# Binder design against a YrhB domain-containing protein

The target was a YrhB domain-containing protein from Acinetobacter.

Target sequence: MSITFDVAKSMVEEELTKVSNENGEECIIASIKEYSDKGWAFSYNTKNFLIDKKLAHALAGNIPIFVSKSGDLNYVSVQDSKNQGDYKILYEINN

Starting minibinder sequence: MTKKEIAELIIKLFKEEAKKSGLKYIRIKPDDDLYVEVETNKRINKYSPDELEELLEFKEKNQ

Predicted structure:
């Protein structure tokens, strides 16, 4: 049985609490791509960078989080995500 | 990318950041893979030249 987008997003928000603690500041979702029948790719960065435009607070090496339709959460590079096929942008912060 | 080009990019990106970001220092590391260390009161970020270019694109898009 496939999980819903709402469940996937909740899983990522919980993971981002961990990422926030590791980086010493709040991290939020920057964009969400839906890959047909595969799952969702979540890009993230710090709130200080994305909202307050503090460039020096941008994370380096922040690999996107991919949640499969079967409910598996993994860090998957943009390059590897291209192998998932076509996508639709569901959300993009600042536009 | 040359060291001069990276220095110019750093100035363009961070000239105005000292007040906004709690910026403490910027250091260019001339190792095998040239990178820039940027320290704030939260952590040290190690940016590759490609990551610096992405930051510039973000800055120009969001003025």
């Amino acid at each position: 049985m496939s999980i819903t987008f709402d469940v996937a997003k909740s899983m990522v928000e919980e993971e981002l609490t961990k990422v926030s603690n590791e980086n010493g500041e709040e991290c939020i979702i920057a964009s969400i791509k839906e890959y047909s029948d595969k799952g969702w790719a979540f890009s993230y960065n710090t709130k200080n960078f994305l909202i307050d435009k503090k460039l020096a607070h941008a994370l380096a090496g922040n690999i996107p989080i991919f949640v499969s339709k079967s409910g598996d959460l993994n860090y998957v590079s943009v390059q590897d995500s291209k192998n998932q096929g076509d996508y639709k942008i569901l959300y993009e912060i600042n536009n | 990318m040359t060291k001069k080009e990276i220095a110019e990019l750093i100035i363009k990106l961070f000239k105005e950041e000292a007040k906004k970001s709690g910026l403490k220092y910027i250091r260019i590391k001339p190792d095998d893979d040239l990178y820039v260390e940027v320290e704030t009161n939260k952590r040290i970020n190690k940016y590759s030249p490609d990551e610096l270019e992405e930051l510039l694109e973000f800055k120009e898009k969001n003025q």

All structures and effects described here came from computation, and none was measured by experiment.

## 1. Ser21→Gly + Asn45→Asp

With Ser21→Gly + Asn45→Asp, the binder scored far below the starting design. Its loop residue Ser21 had made a backbone hydrogen bond to target His57, while Asn45, on strand 3, had bonded to the backbone of target Ala56 and Ala58. No reliable pose emerged. Aspartate lacks asparagine's hydrogen-bond donor, and glycine loosens a loop, so either could have been responsible.

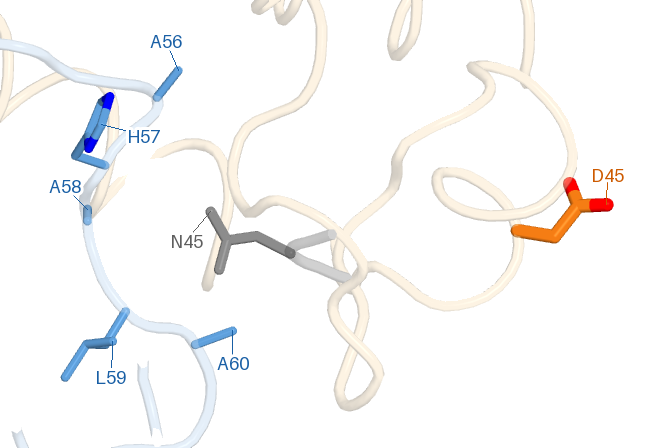
Asn45→Asp beside target Ala56 through Ala60, with the old side chain gray, the new one orange and target residues blue. Throughout, dashed lines are the polar contacts of just the one model drawn; the text counts only contacts that most of the models share.

## 2. Glu51→Gly + Asn62→Tyr

Glu51→Gly + Asn62→Tyr, both in binder helix 2, was predicted to destabilize the complex greatly. Glu51 had rested against target Ala60 and hydrogen-bonded to the backbone of target Gly61, and Asn62 had touched target Lys53. The new placement was uncertain, perhaps because glycine removed an anchoring side chain or because tyrosine was too bulky.

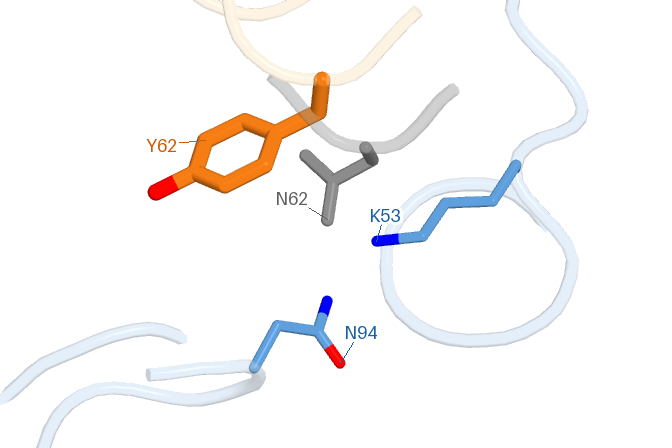
Asn62→Tyr with target Lys53 and Asn94.

## 3. Lys46→Leu + Lys61→Glu

The design carrying Lys46→Leu + Lys61→Glu scored far below the start, which remained the current lead. Binder Lys46, on strand 3, had only grazed target Ala60, and Lys61, in helix 2, had no consistent partner. These sparse contacts did not explain the loss of a dependable pose.

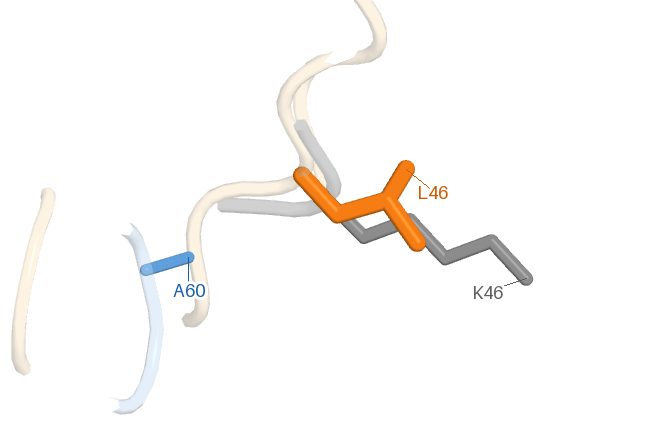
Lys46→Leu near target Ala60.

## 4. Ser48→Thr + Lys59→Tyr

Ser48→Thr + Lys59→Tyr was predicted to stabilize the complex greatly, and both replacements were carried forward in the current lead. Binder loop position 48 made no lasting contact before or after. In helix 2, Tyr59 lay against target Leu55 as the lysine had, and nearby binder Asn62 gained a hydrogen bond to target Lys53. An aromatic ring plausibly covered the leucine better than a flexible, charged chain, although its effect was not separated from that of Thr48.

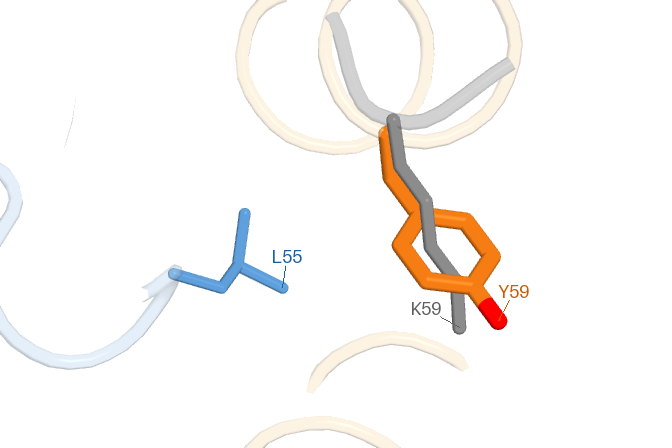
Lys59→Tyr with target Leu55.

## 5. Arg43→Lys + Leu55→Met

The binder replacements Arg43→Lys + Leu55→Met scored far below the current lead. Arg43, on strand 3, had engaged the target extensively, bonding to the backbone of Asn23 and His57, contacting Asn23 and Leu59, and forming a salt bridge with Glu25. Binder Leu55, in helix 2, had met target Phe49 and Leu55. The design could not be placed reliably. Lysine keeps the charge but probably could not reproduce arginine's spread of hydrogen bonds, and methionine may also have altered the packing.

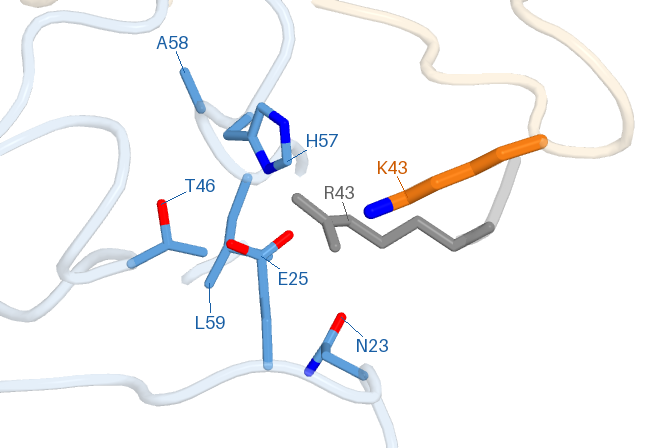
Arg43→Lys among target Asn23, Glu25, His57 and Leu59.

## 6. Ile10→Thr + Leu23→Lys

A large destabilization was predicted for Ile10→Thr + Leu23→Lys. Binder Ile10, in helix 1, had brushed target Leu55, and the loop residue Leu23 had leaned on target His57. Making both polar left the pose unresolved, possibly by weakening nonpolar packing at the interface or within the binder.

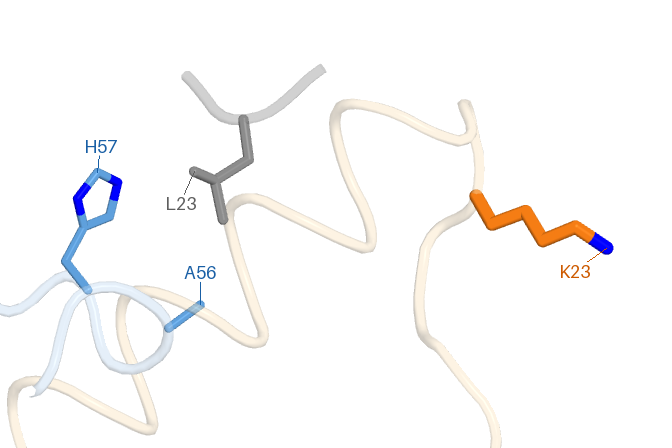
Leu23→Lys near target Ala56 and His57.

## 7. Lys20→Glu + Arg43→Gly

Lys20→Glu + Arg43→Gly scored below the current lead. Position 20, in binder helix 1, had no steady partner in either form, whereas Gly43 lost all of arginine's contacts. Hydrogen bonds from binder Asn45 and Asn62 also disappeared. However, binder Lys42 picked up the backbone of target Asn23 and the salt bridge to target Glu25, which may explain why the setback was milder than in design 5.

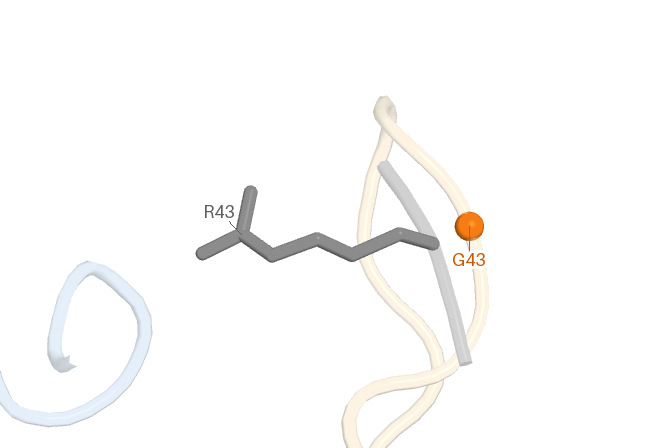
Arg43→Gly, with no target residue close enough to be drawn.

## 8. Ile10→Phe + Lys42→Asp

Together, Ile10→Phe + Lys42→Asp were predicted to destabilize the complex. Phe10 settled against target Leu55, but binder Leu13 and Phe14 lost contact with it, suggesting that the ring displaced its neighbors. In the loop before strand 3, Asp42 gave up lysine's hydrogen bond to the backbone of target Gly24, and its charge may have been unwelcome near target Glu25.

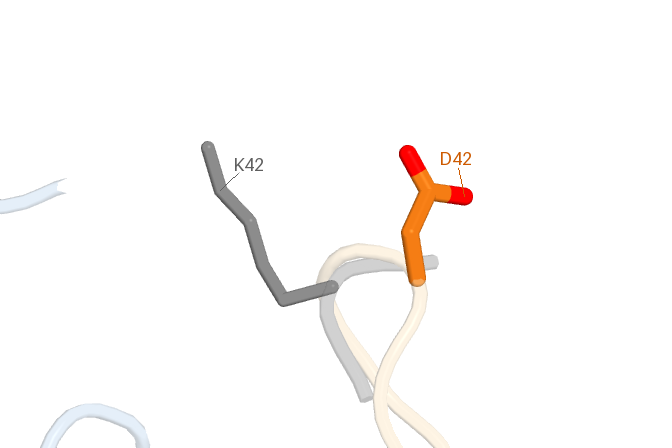
Lys42→Asp, with no target residue within drawing range.

## 9. Phe14→Met + Lys61→Glu

The design with Phe14→Met + Lys61→Glu scored above the current lead and took its place, keeping both replacements. In helix 1, Met14 retained the contacts with target Leu55 and Ala56, while binder Arg43 gained packing against target Glu25. Position 61 lost a marginal contact with target Asn95. Flexible methionine may have fitted this nonpolar patch better than a rigid ring, but neither replacement was tested alone.

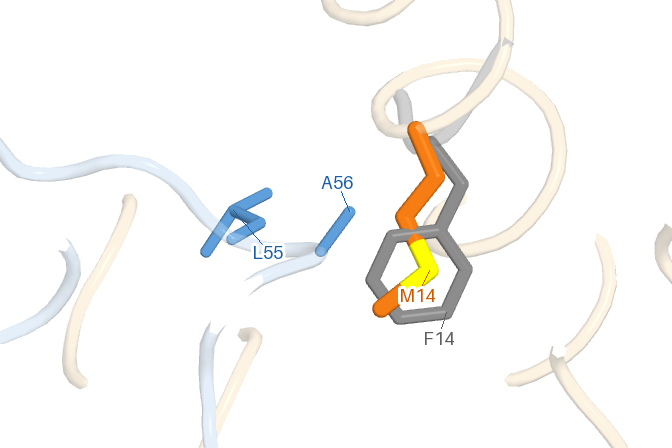
Phe14→Met with target Leu55 and Ala56.

## 10. Lys4→Arg + Asn45→Asp

Lys4→Arg + Asn45→Asp scored far below the new lead. Lys4, in binder helix 1, had no regular target contact. Asn45 had bonded to the backbone of target Ala58 and nestled against target Leu59 and Ala60. No trustworthy pose was found, and aspartate, shared with design 1, was the likelier cause.

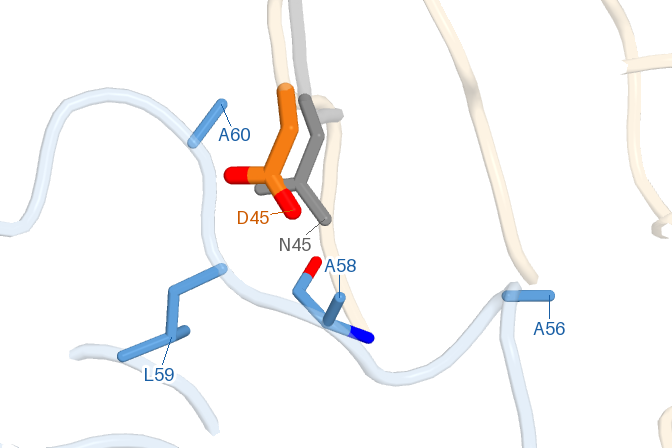
Asn45→Asp with target Ala56, Ala58, Leu59 and Ala60.

## 11. Asn45→Asp + Glu60→Leu

For Asn45→Asp + Glu60→Leu, the prediction was a strongly destabilized complex. Glu60, in binder helix 2, had not engaged the target steadily, so the uncertain placement again pointed to position 45. A carboxylate there would be costly to strip of water and could not donate a hydrogen bond to the target backbone.

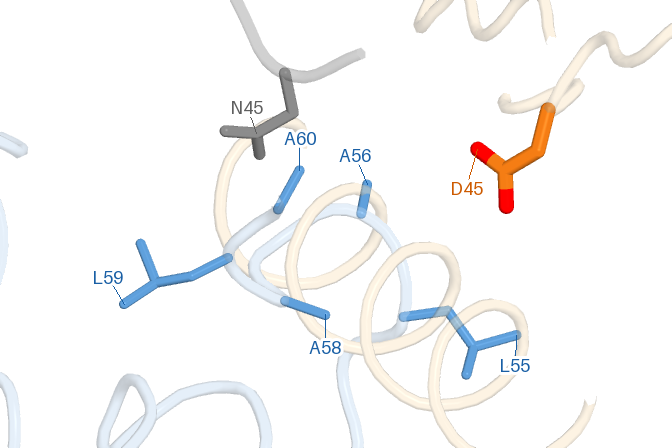
Asn45→Asp near target Leu55, Ala56 and Ala58 through Ala60.

## 12. Met14→Asp + Leu23→Ile

Combining Met14→Asp + Leu23→Ile gave a design that scored far below the current lead. Binder Met14 had covered target Leu55 and Ala56, and Leu23 had contacted target His57. A charge facing the nonpolar patch probably explained the lack of a settled pose, though isoleucine's different branching could have contributed.

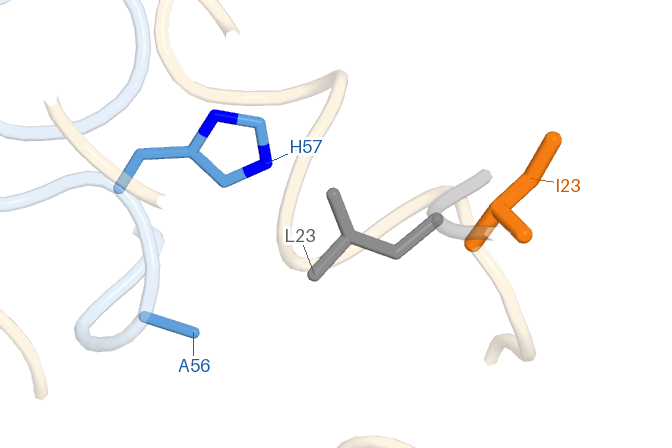
Leu23→Ile beside target Ala56 and His57.

## 13. Lys42→Asp + Lys46→Leu

Lys42→Asp + Lys46→Leu was predicted to destabilize the complex severely. Binder Lys42 had only skimmed target Asn23, Gly24 and Glu25, as Lys46 had skimmed target Ala60. Such light contacts did not account for the ill-defined pose, although repulsion between Asp42 and target Glu25 was possible.

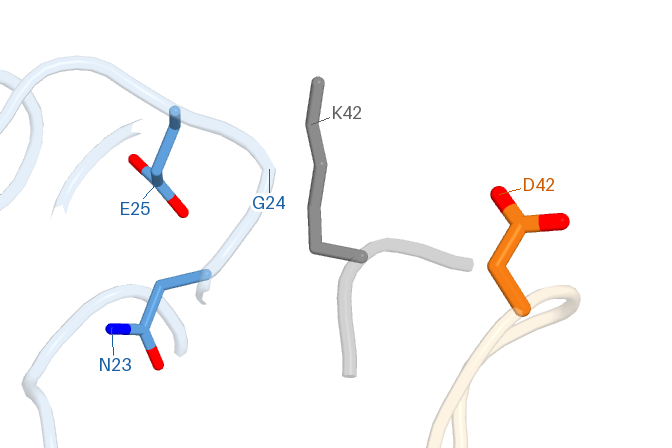
Lys42→Asp with target Asn23, Gly24 and Glu25.

## 14. Ala18→Leu + Lys46→Arg

With Ala18→Leu + Lys46→Arg, the binder scored far below the current lead. Leu18, in helix 1, newly reached target Ala56, and Arg46 stayed at the fringe of target Ala60. Elsewhere, binder Arg43 and Tyr47 lost packing against target Glu25 and Ala58, respectively, and binder Asn62 lost its hydrogen bond to target Lys53. The added bulk may have shifted the binder at the expense of more useful contacts.

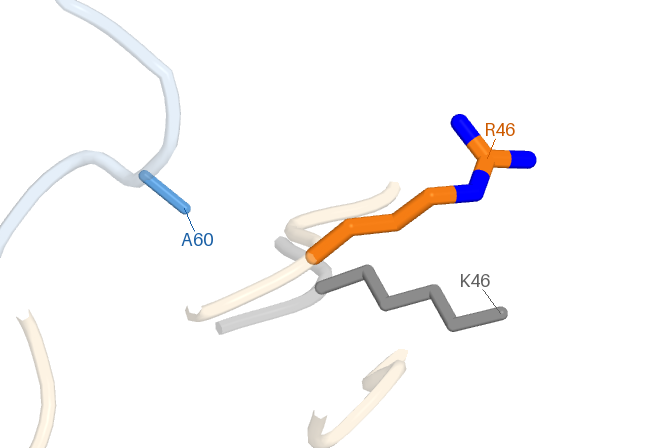
Lys46→Arg near target Ala60.

## 15. Leu13→Val + Asn45→Asp

The pair Leu13→Val + Asn45→Asp was predicted to destabilize the complex greatly. Leu13, in binder helix 1, had contacted target Leu55, which the shorter valine might not reach. Like every design with Asp45, this one lacked a reliable pose, consistent with a need for the amide beside the backbone of target Ala58.

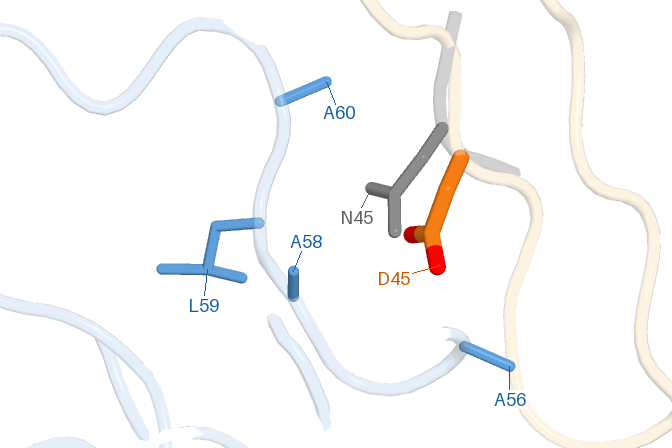
Asn45→Asp among target Ala56, Ala58, Leu59 and Ala60.

## 16. Arg43→His + Tyr47→Phe

Arg43→His + Tyr47→Phe, both on binder strand 3, scored far below the current lead. Arg43 had linked target Asn23, Glu25 and His57. Tyr47 had bonded to the backbone of target Ala58 and lain against that residue and target Ala60. Histidine is shorter and mostly neutral, and phenylalanine lacks a hydroxyl, so lost polar bonds may have left the placement undetermined.

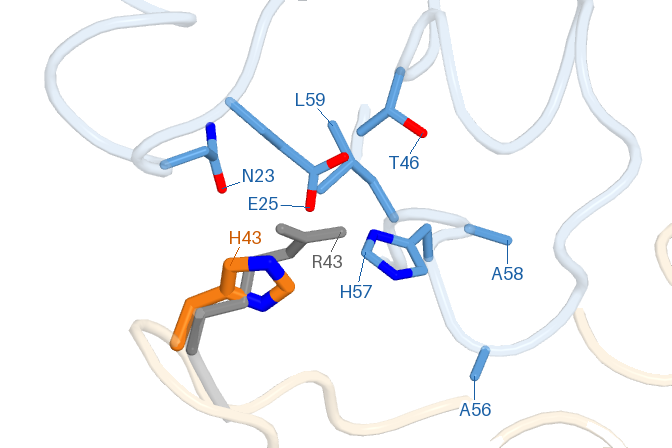
Arg43→His with target Asn23, Glu25, Thr46 and Ala56 through Leu59.

## 17. Met14→Gln + Asn62→Gly

A much less stable complex was predicted for Met14→Gln + Asn62→Gly. Binder Met14 had packed against target Leu55 and Ala56, and Asn62 had hydrogen-bonded to target Lys53. No convincing pose remained. Glutamine was probably too polar for its patch, while glycine removed a bonding side chain and may have frayed helix 2.

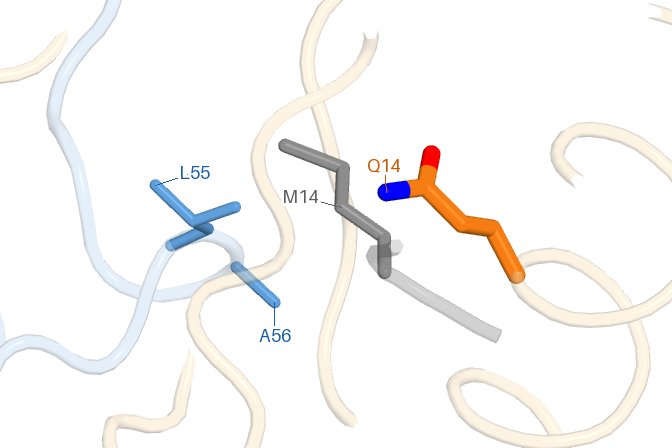
Met14→Gln beside target Leu55 and Ala56.

## What the target wants from a binder

Design 9 was the best overall and scored far above the start. It carried Phe14→Met + Ser48→Thr + Lys59→Tyr + Lys61→Glu, and its interface was predicted with confidence.

Final sequence: MTKKEIAELIIKLMKEEAKKSGLKYIRIKPDDDLYVEVETNKRINKYTPDELEELLEFYEENQ

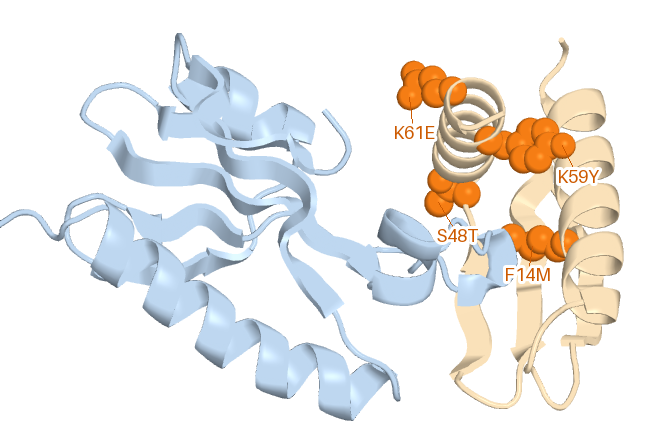
The whole final complex, with the target pale blue, the binder pale orange and side chains that differ from the start as orange spheres.

The predictions favored nonpolar cover for target Leu55 from binder Leu13, Met14 and Tyr59. Binder Leu55 and Phe58 similarly covered target Phe49, and binder Leu23 met target His57. The target's accessible backbone called for hydrogen-bonding partners on the binder: arginine at 43, which also paired with target Glu25, a neutral amide at 45, tyrosine at 47, and glutamates at 17 and 51. Binder Asn62 added a bond to target Lys53.

Because replacements came in pairs, individual effects remained inferences. The predictions weighed most consistently against aspartate at binder position 45. They also disfavored designs that replaced Arg43 or Asn62, made position 14 polar, put aspartate at 42, enlarged positions 10 or 18, or, for unclear reasons, changed Lys46.